Substitutions in a minibinder against a BsuPI-related putative proteinase inhibitor

The target is a BsuPI-related putative proteinase inhibitor from Ectobacillus, possibly a single domain of it.

Target sequence: MYTFEVEARPQGSQLEVRLILTNTSENRLIMTFPSSQQFEVIISAKERQVYKYSADKMFSQALTKVELEPGETKVWKAVWKYDIPGAKEKSYKVLAELQPIEVNDESVKSGIFQKVLLVGGAKQEQ

Starting binder sequence: QTEEQQNAEDAAMYRAMLRQLKQQMKAAGKKASKQQRQQQQRQLQELRMSYIALLRQRIAEWARAA

All structures and statements about binding here come from computation, not from experiment.

The first variant combines K22R and M25R in the binder's first helix, where K22 rests against target E26 and M25 has no steady target contact. Predicted affinity is much higher, and both substitutions are carried forward. R22 only grazes E26, but R25 forms a salt bridge with it. This new charge pair probably accounts for the gain, although the two substitutions are not tested separately.

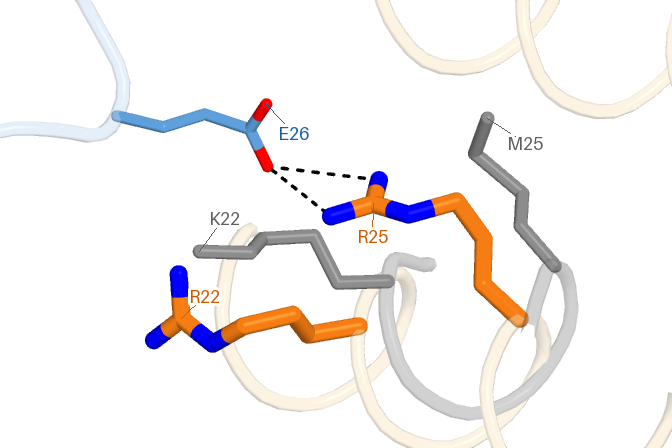
K22R and M25R near target E26, with old side chains in gray, new ones in orange and target residues in blue. Throughout, dashed lines are the polar contacts of just the one model drawn; the text follows the consensus of the predictions, so the two can differ.

A11V and R48K alter an alanine that lies against target G71 and E72 and a second-helix arginine that hydrogen-bonds to the backbone of target T24. The pair is predicted to impair binding severely and is dropped. The binder can no longer be placed reliably. Branched valine may crowd the target, or lysine may fail to reproduce arginine's hydrogen bond.

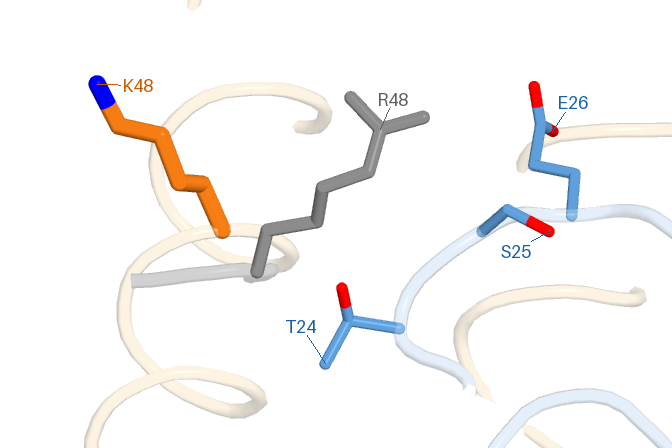
R48K, overlaid on the earlier design's pose, with target T24, S25 and E26.

Binder I52 contacts target T3, and the terminal A66 contacts target R9. With I52M and A66L, the modelled interaction gets weaker, so neither is kept. M52 still meets T3, L66 scarcely reaches R9, and binder Y14 gains contact with target P70. The leucine seems to add bulk without useful packing, though the flexible methionine could also be responsible.

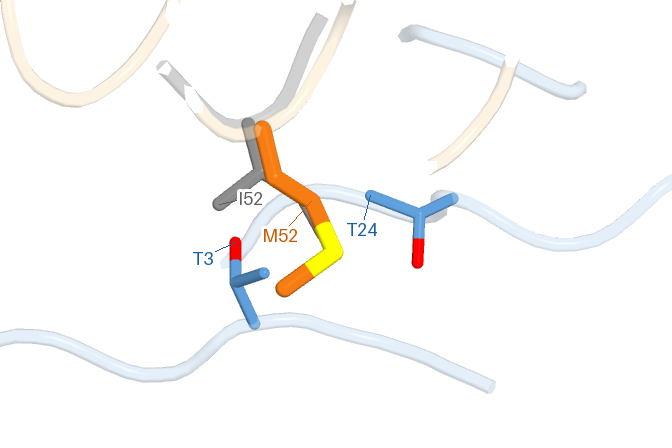
I52M beside target T3 and T24.

E3L and A65L replace a glutamate that forms a salt bridge with target R18 and an alanine at the fringe of target R9. The variant is expected to reduce affinity and is set aside. Both leucines only brush those arginines, while binder A11 and R15 lose their contacts with target E72. Losing the charge pair with R18 is a plausible cause.

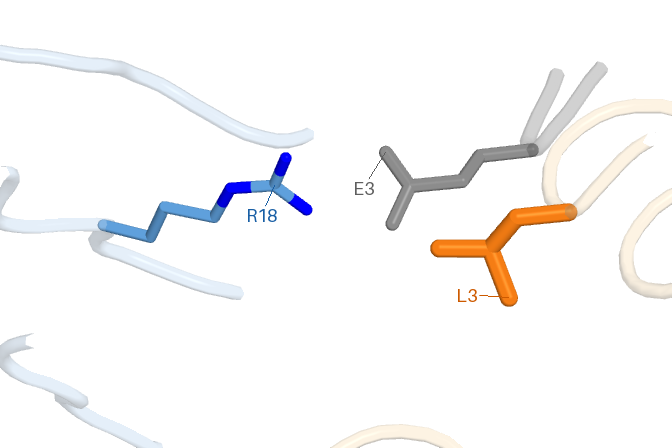
E3L beside target R18.

Q5E, N7R and E46Q change binder N7, which lightly touches target T73, and two residues with no steady target contact. The modelled interface improves, and this becomes the best design so far. R7 packs against T73, although it sits near the like charge of target R18, and binder A11 and R15 lose contact with target E72. E5 and Q46 of the binder stay off the interface. These mixed changes do not clearly explain the gain.

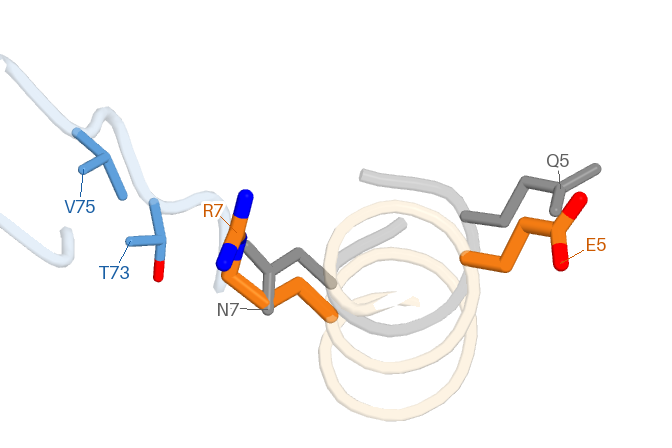
N7R and Q5E, shown with target T73 and V75.

Y14S and R48W come next. Binder Y14 hydrogen-bonds to the backbone of target T24 and lies against T24 and G71, while R48 now rests on target M1 and T24. Predicted affinity is far lower, and the pair is rejected. No dependable binding arrangement emerges. Serine is probably too short to stand in for tyrosine, and rigid tryptophan may fit poorly where arginine can bend.

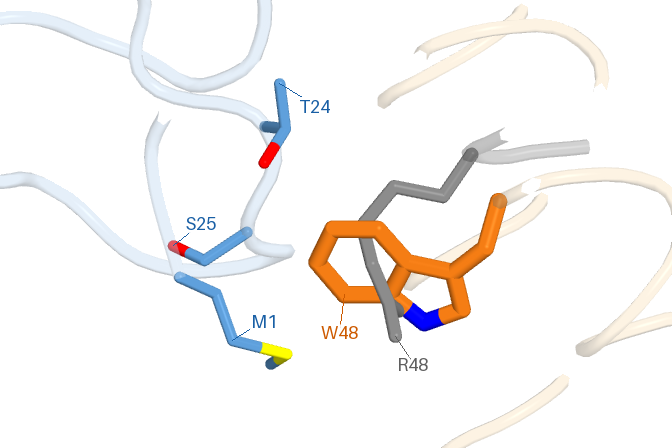
R48W, overlaid on the earlier design's pose, with target M1, T24 and S25.

R7Y, R48S and L55Y replace binder residues that contact, in turn, target T73, target M1 and T24, and target T22. The modelled interface deteriorates sharply, and none is retained. The binder's position becomes uncertain. Serine would remove the reach of R48, and a tyrosine at 55 might be too large for the space over T22, but their effects cannot be separated from that of R7Y.

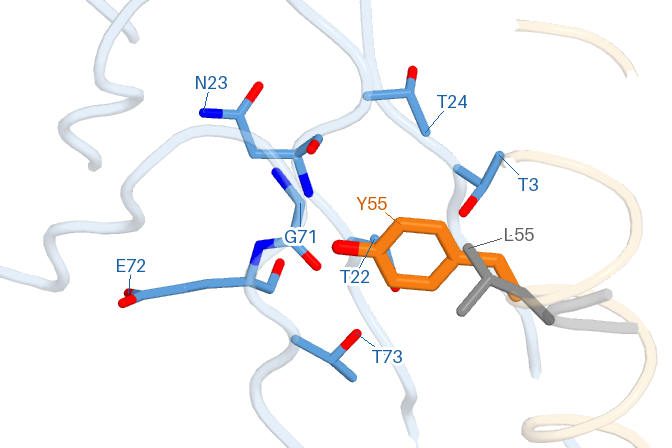
L55Y, overlaid on the earlier design's pose, with target T22 and neighbors including T3, T24 and G71.

Binder A11 lies against target G71, I59 spans target E5, E7 and I20, and A65 just reaches target R9. Making A11L, I59M and A65L together is expected to reduce affinity greatly, and the variant is discarded. L11 meets G71 and E72, M59 loses E7, and L65 loses R9. Salt bridges form from binder E3 to target R9 and from binder R15 to target E72. However, binder Y14 and R15 lose their packing on target T24 and P70, and binder W62 loses a backbone hydrogen bond to R9. The new side chains may shift the helices, costing more than the salt bridges return.

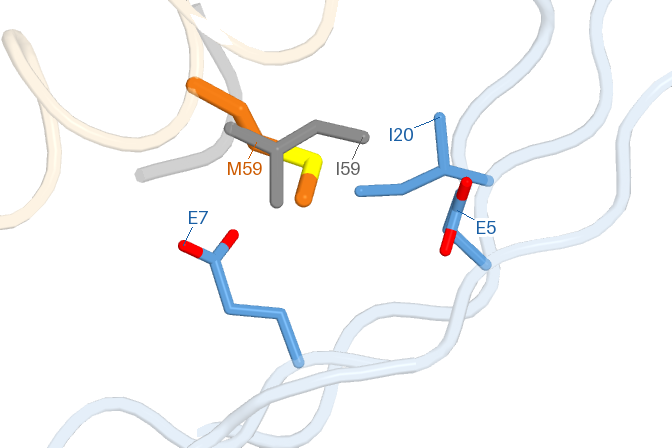
I59M with target E5, E7 and I20.

R7K, Y51N and A65E alter the arginine on target T73, the alanine near target R9, and a tyrosine that both lies on target G71 and hydrogen-bonds to its backbone. The modelled interaction gets much weaker, so the best design so far stands. The complex has no well-defined arrangement. Y51N is a likely contributor, since asparagine has neither the ring nor the length of tyrosine.

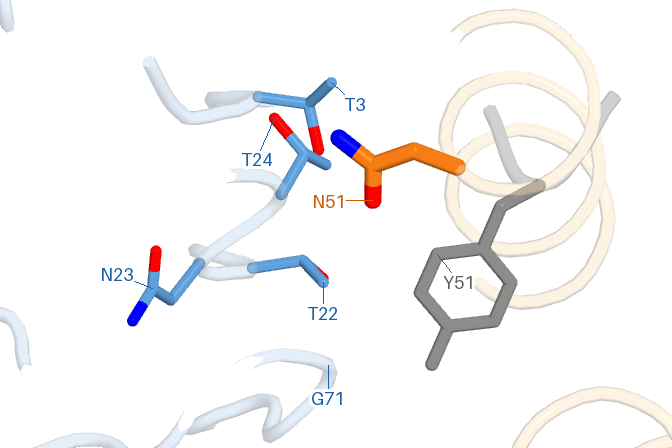
Y51N, overlaid on the earlier design's pose, with target G71 and nearby T3, T22, N23 and T24.

A63L enlarges a residue late in the second helix that only skims target E7 and R9. This substitution is predicted to improve binding and is carried forward. L63 packs against E7, and farther away binder R48 gains a hydrogen bond to target T24. Leucine probably covers the nonpolar stem of the glutamate, which alanine hardly reaches.

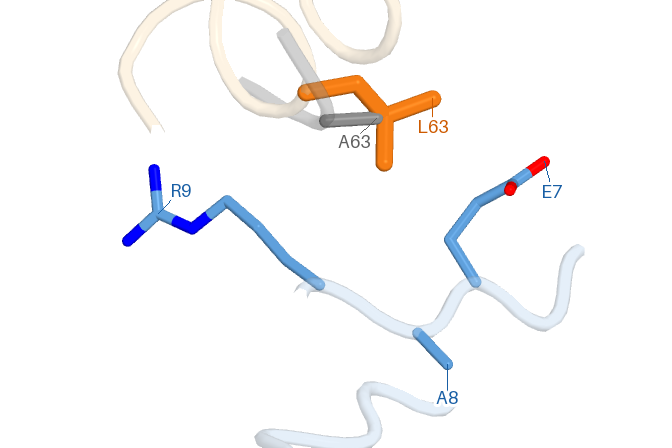
A63L with target E7, A8 and R9.

L18Y, R48I and W62H are tried together. Binder L18 contacts target E26, R48 packs against and hydrogen-bonds to target T24, and W62 lies across target E7, R9, E16 and R18, with its backbone hydrogen bond to R9. Predicted affinity falls steeply, and all are dropped. No reliable placement is found. Isoleucine cannot make a side-chain hydrogen bond and histidine covers less surface than tryptophan, so either could contribute, as could the bulkier tyrosine.

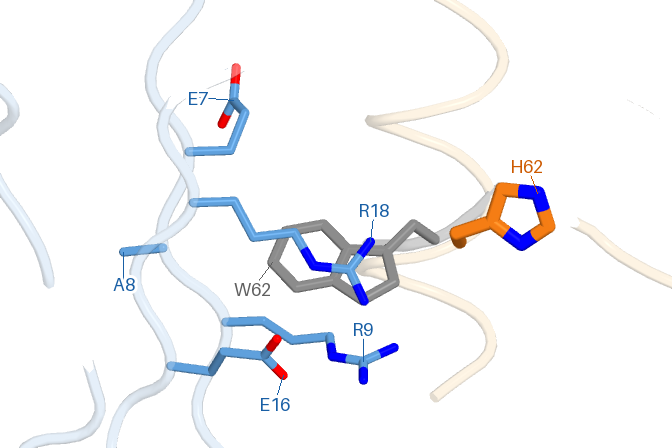
W62H, overlaid on the earlier design's pose, with target E7, A8, R9, E16 and R18.

L44N replaces a second-helix leucine that rests against target E26. The modelled interaction gets weaker, and leucine stays. N44 does form a hydrogen bond with E26, but an exposed bond competes with water and apparently does not repay the lost nonpolar packing.

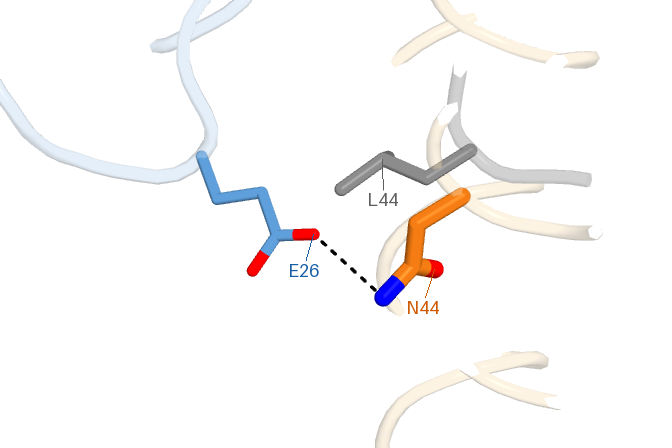
L44N beside target E26.

Y14W and R15Y change neighboring binder residues that hydrogen-bond to the target backbone, Y14 at T24 and R15 at P70. Y14 also packs against target T24 and G71, and R15 against P70. The pair is predicted to impair binding strongly and is not kept. W14 lies on P70 and G71, away from T24, and Y15 lies on P70. Both hydrogen bonds disappear, which suggests that aromatic contact alone is a poor replacement.

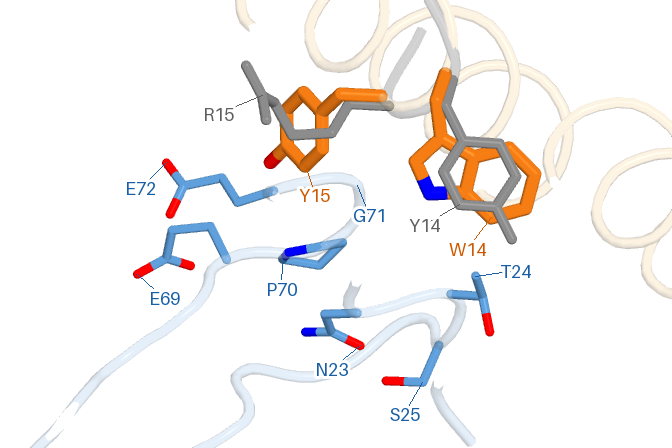
Y14W and R15Y with target N23 to S25 and E69 to E72.

A65F puts a ring at the binder position that just reaches target R9. Predicted affinity is lower, so alanine remains. F65 finds no steady partner. Binder E3 gains a salt bridge with R9, but binder I59 and W62 lose contact with target E7, and W62 loses its backbone hydrogen bond to R9. The added bulk may unsettle the end of the helix.

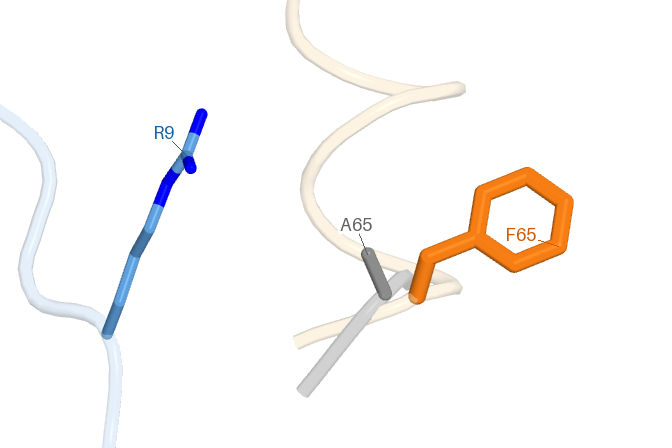
A65F near target R9.

L63E exchanges the binder leucine that packs against target E7 for glutamate. The modelled interface deteriorates, and L63 is retained. E63 still touches E7 but brings two negative charges together. Binder I59 and W62 again lose E7, and the bond from W62 to target R9 gives way as binder E3 pairs with R9. Repulsion is the likely cause, consistent with nonpolar leucine suiting this site.

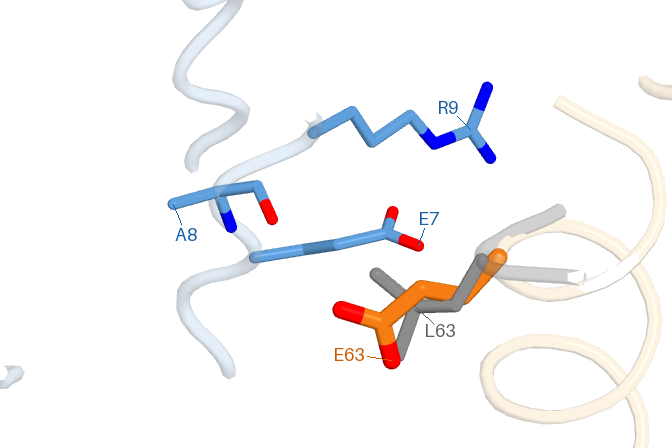
L63E with target E7, A8 and R9.

A11D, R22K and I59L alter the binder alanine on target G71, the arginine grazing target E26, and the isoleucine over target E5, E7 and I20. They are expected to reduce affinity sharply and are rejected. The binder has no trustworthy position. The starting design docks with K22, so the likelier causes are a charge pressed against G71 or the changed branching at 59.

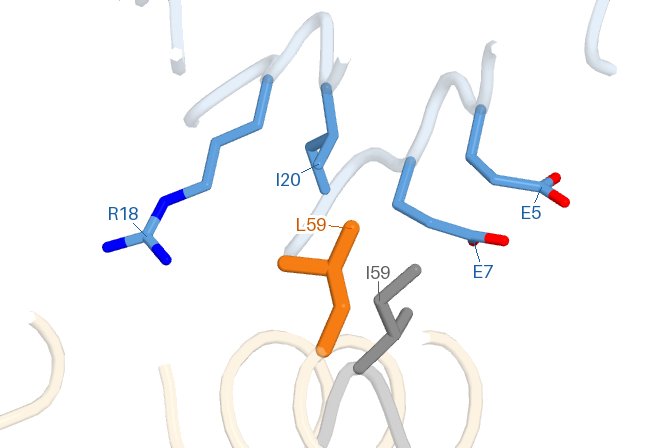
I59L, overlaid on the earlier design's pose, with target E5, E7, R18 and I20.

E3D, Y51L and I59L modify the binder's salt bridge to target R18, its ring and hydrogen bond at target G71, and its contact with target E5, E7 and I20. Predicted affinity is much lower, and the variant is dropped. D3 keeps the salt bridge, but L51 loses the hydrogen bond and only skims target T22, N23, T24 and G71. L59 holds only I20, and binder Y14 no longer packs against T24. The losses at 51 and 59 probably matter more than the shorter acid.

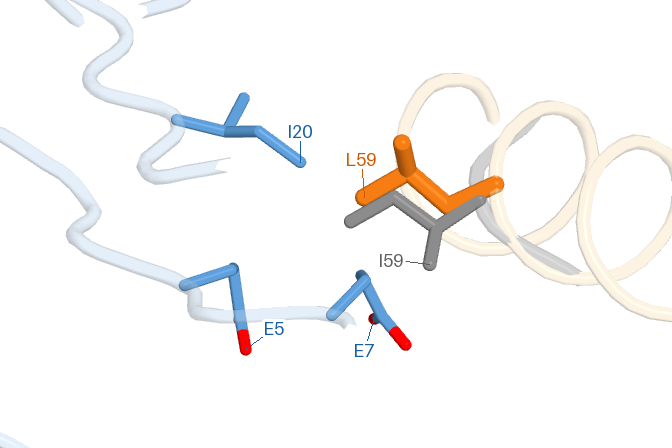
I59L with target E5, E7 and I20.

The best design overall is the A63L variant, which also carries Q5E, N7R, K22R, M25R and E46Q. Its interface is modelled with confidence, and its predicted affinity is far higher than that of the starting design.

Final binder sequence: QTEEEQRAEDAAMYRAMLRQLRQQRKAAGKKASKQQRQQQQRQLQQLRMSYIALLRQRIAEWLRAA

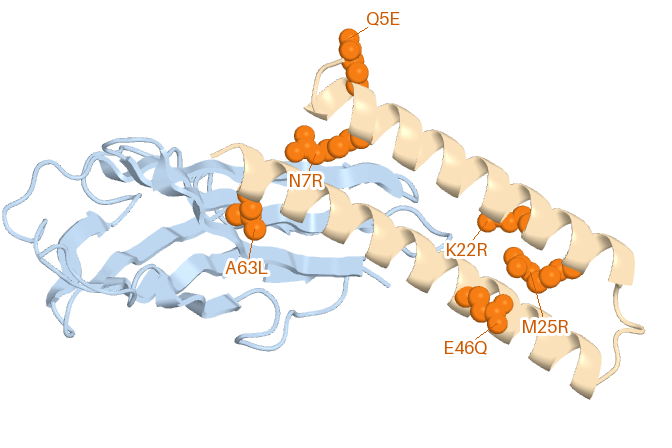
The final complex, with the target in pale blue, the binder in pale orange and side chains that differ from the start as orange spheres.

The predictions favor a binder that meets the target's T24 and P70–G71 loops with long side chains able both to pack and to hydrogen-bond: Y14, R15, R48 and Y51, with a small A11 against G71. Every variant that changes one of these has much lower predicted affinity, though each includes other substitutions. At target E26, the models prefer a positive charge at binder position 25 alongside nonpolar L18 and L44.

Along the target's strands, the favored design lays I52, L55, I59 and L63 over target T3, T22, E5, I20 and E7, with a broad W62 spanning target E7, R9, E16 and R18. Salt bridges join binder E3 to target R18 and binder R56 to target E5, although R56 is never varied. Single substitutions give the clearest guidance, favoring leucine at 63 and disfavoring an acid there, asparagine at 44 and a bulky ring at 65. More generally, the predictions argue against gaining a salt bridge or an exposed hydrogen bond at the expense of established packing and backbone contacts.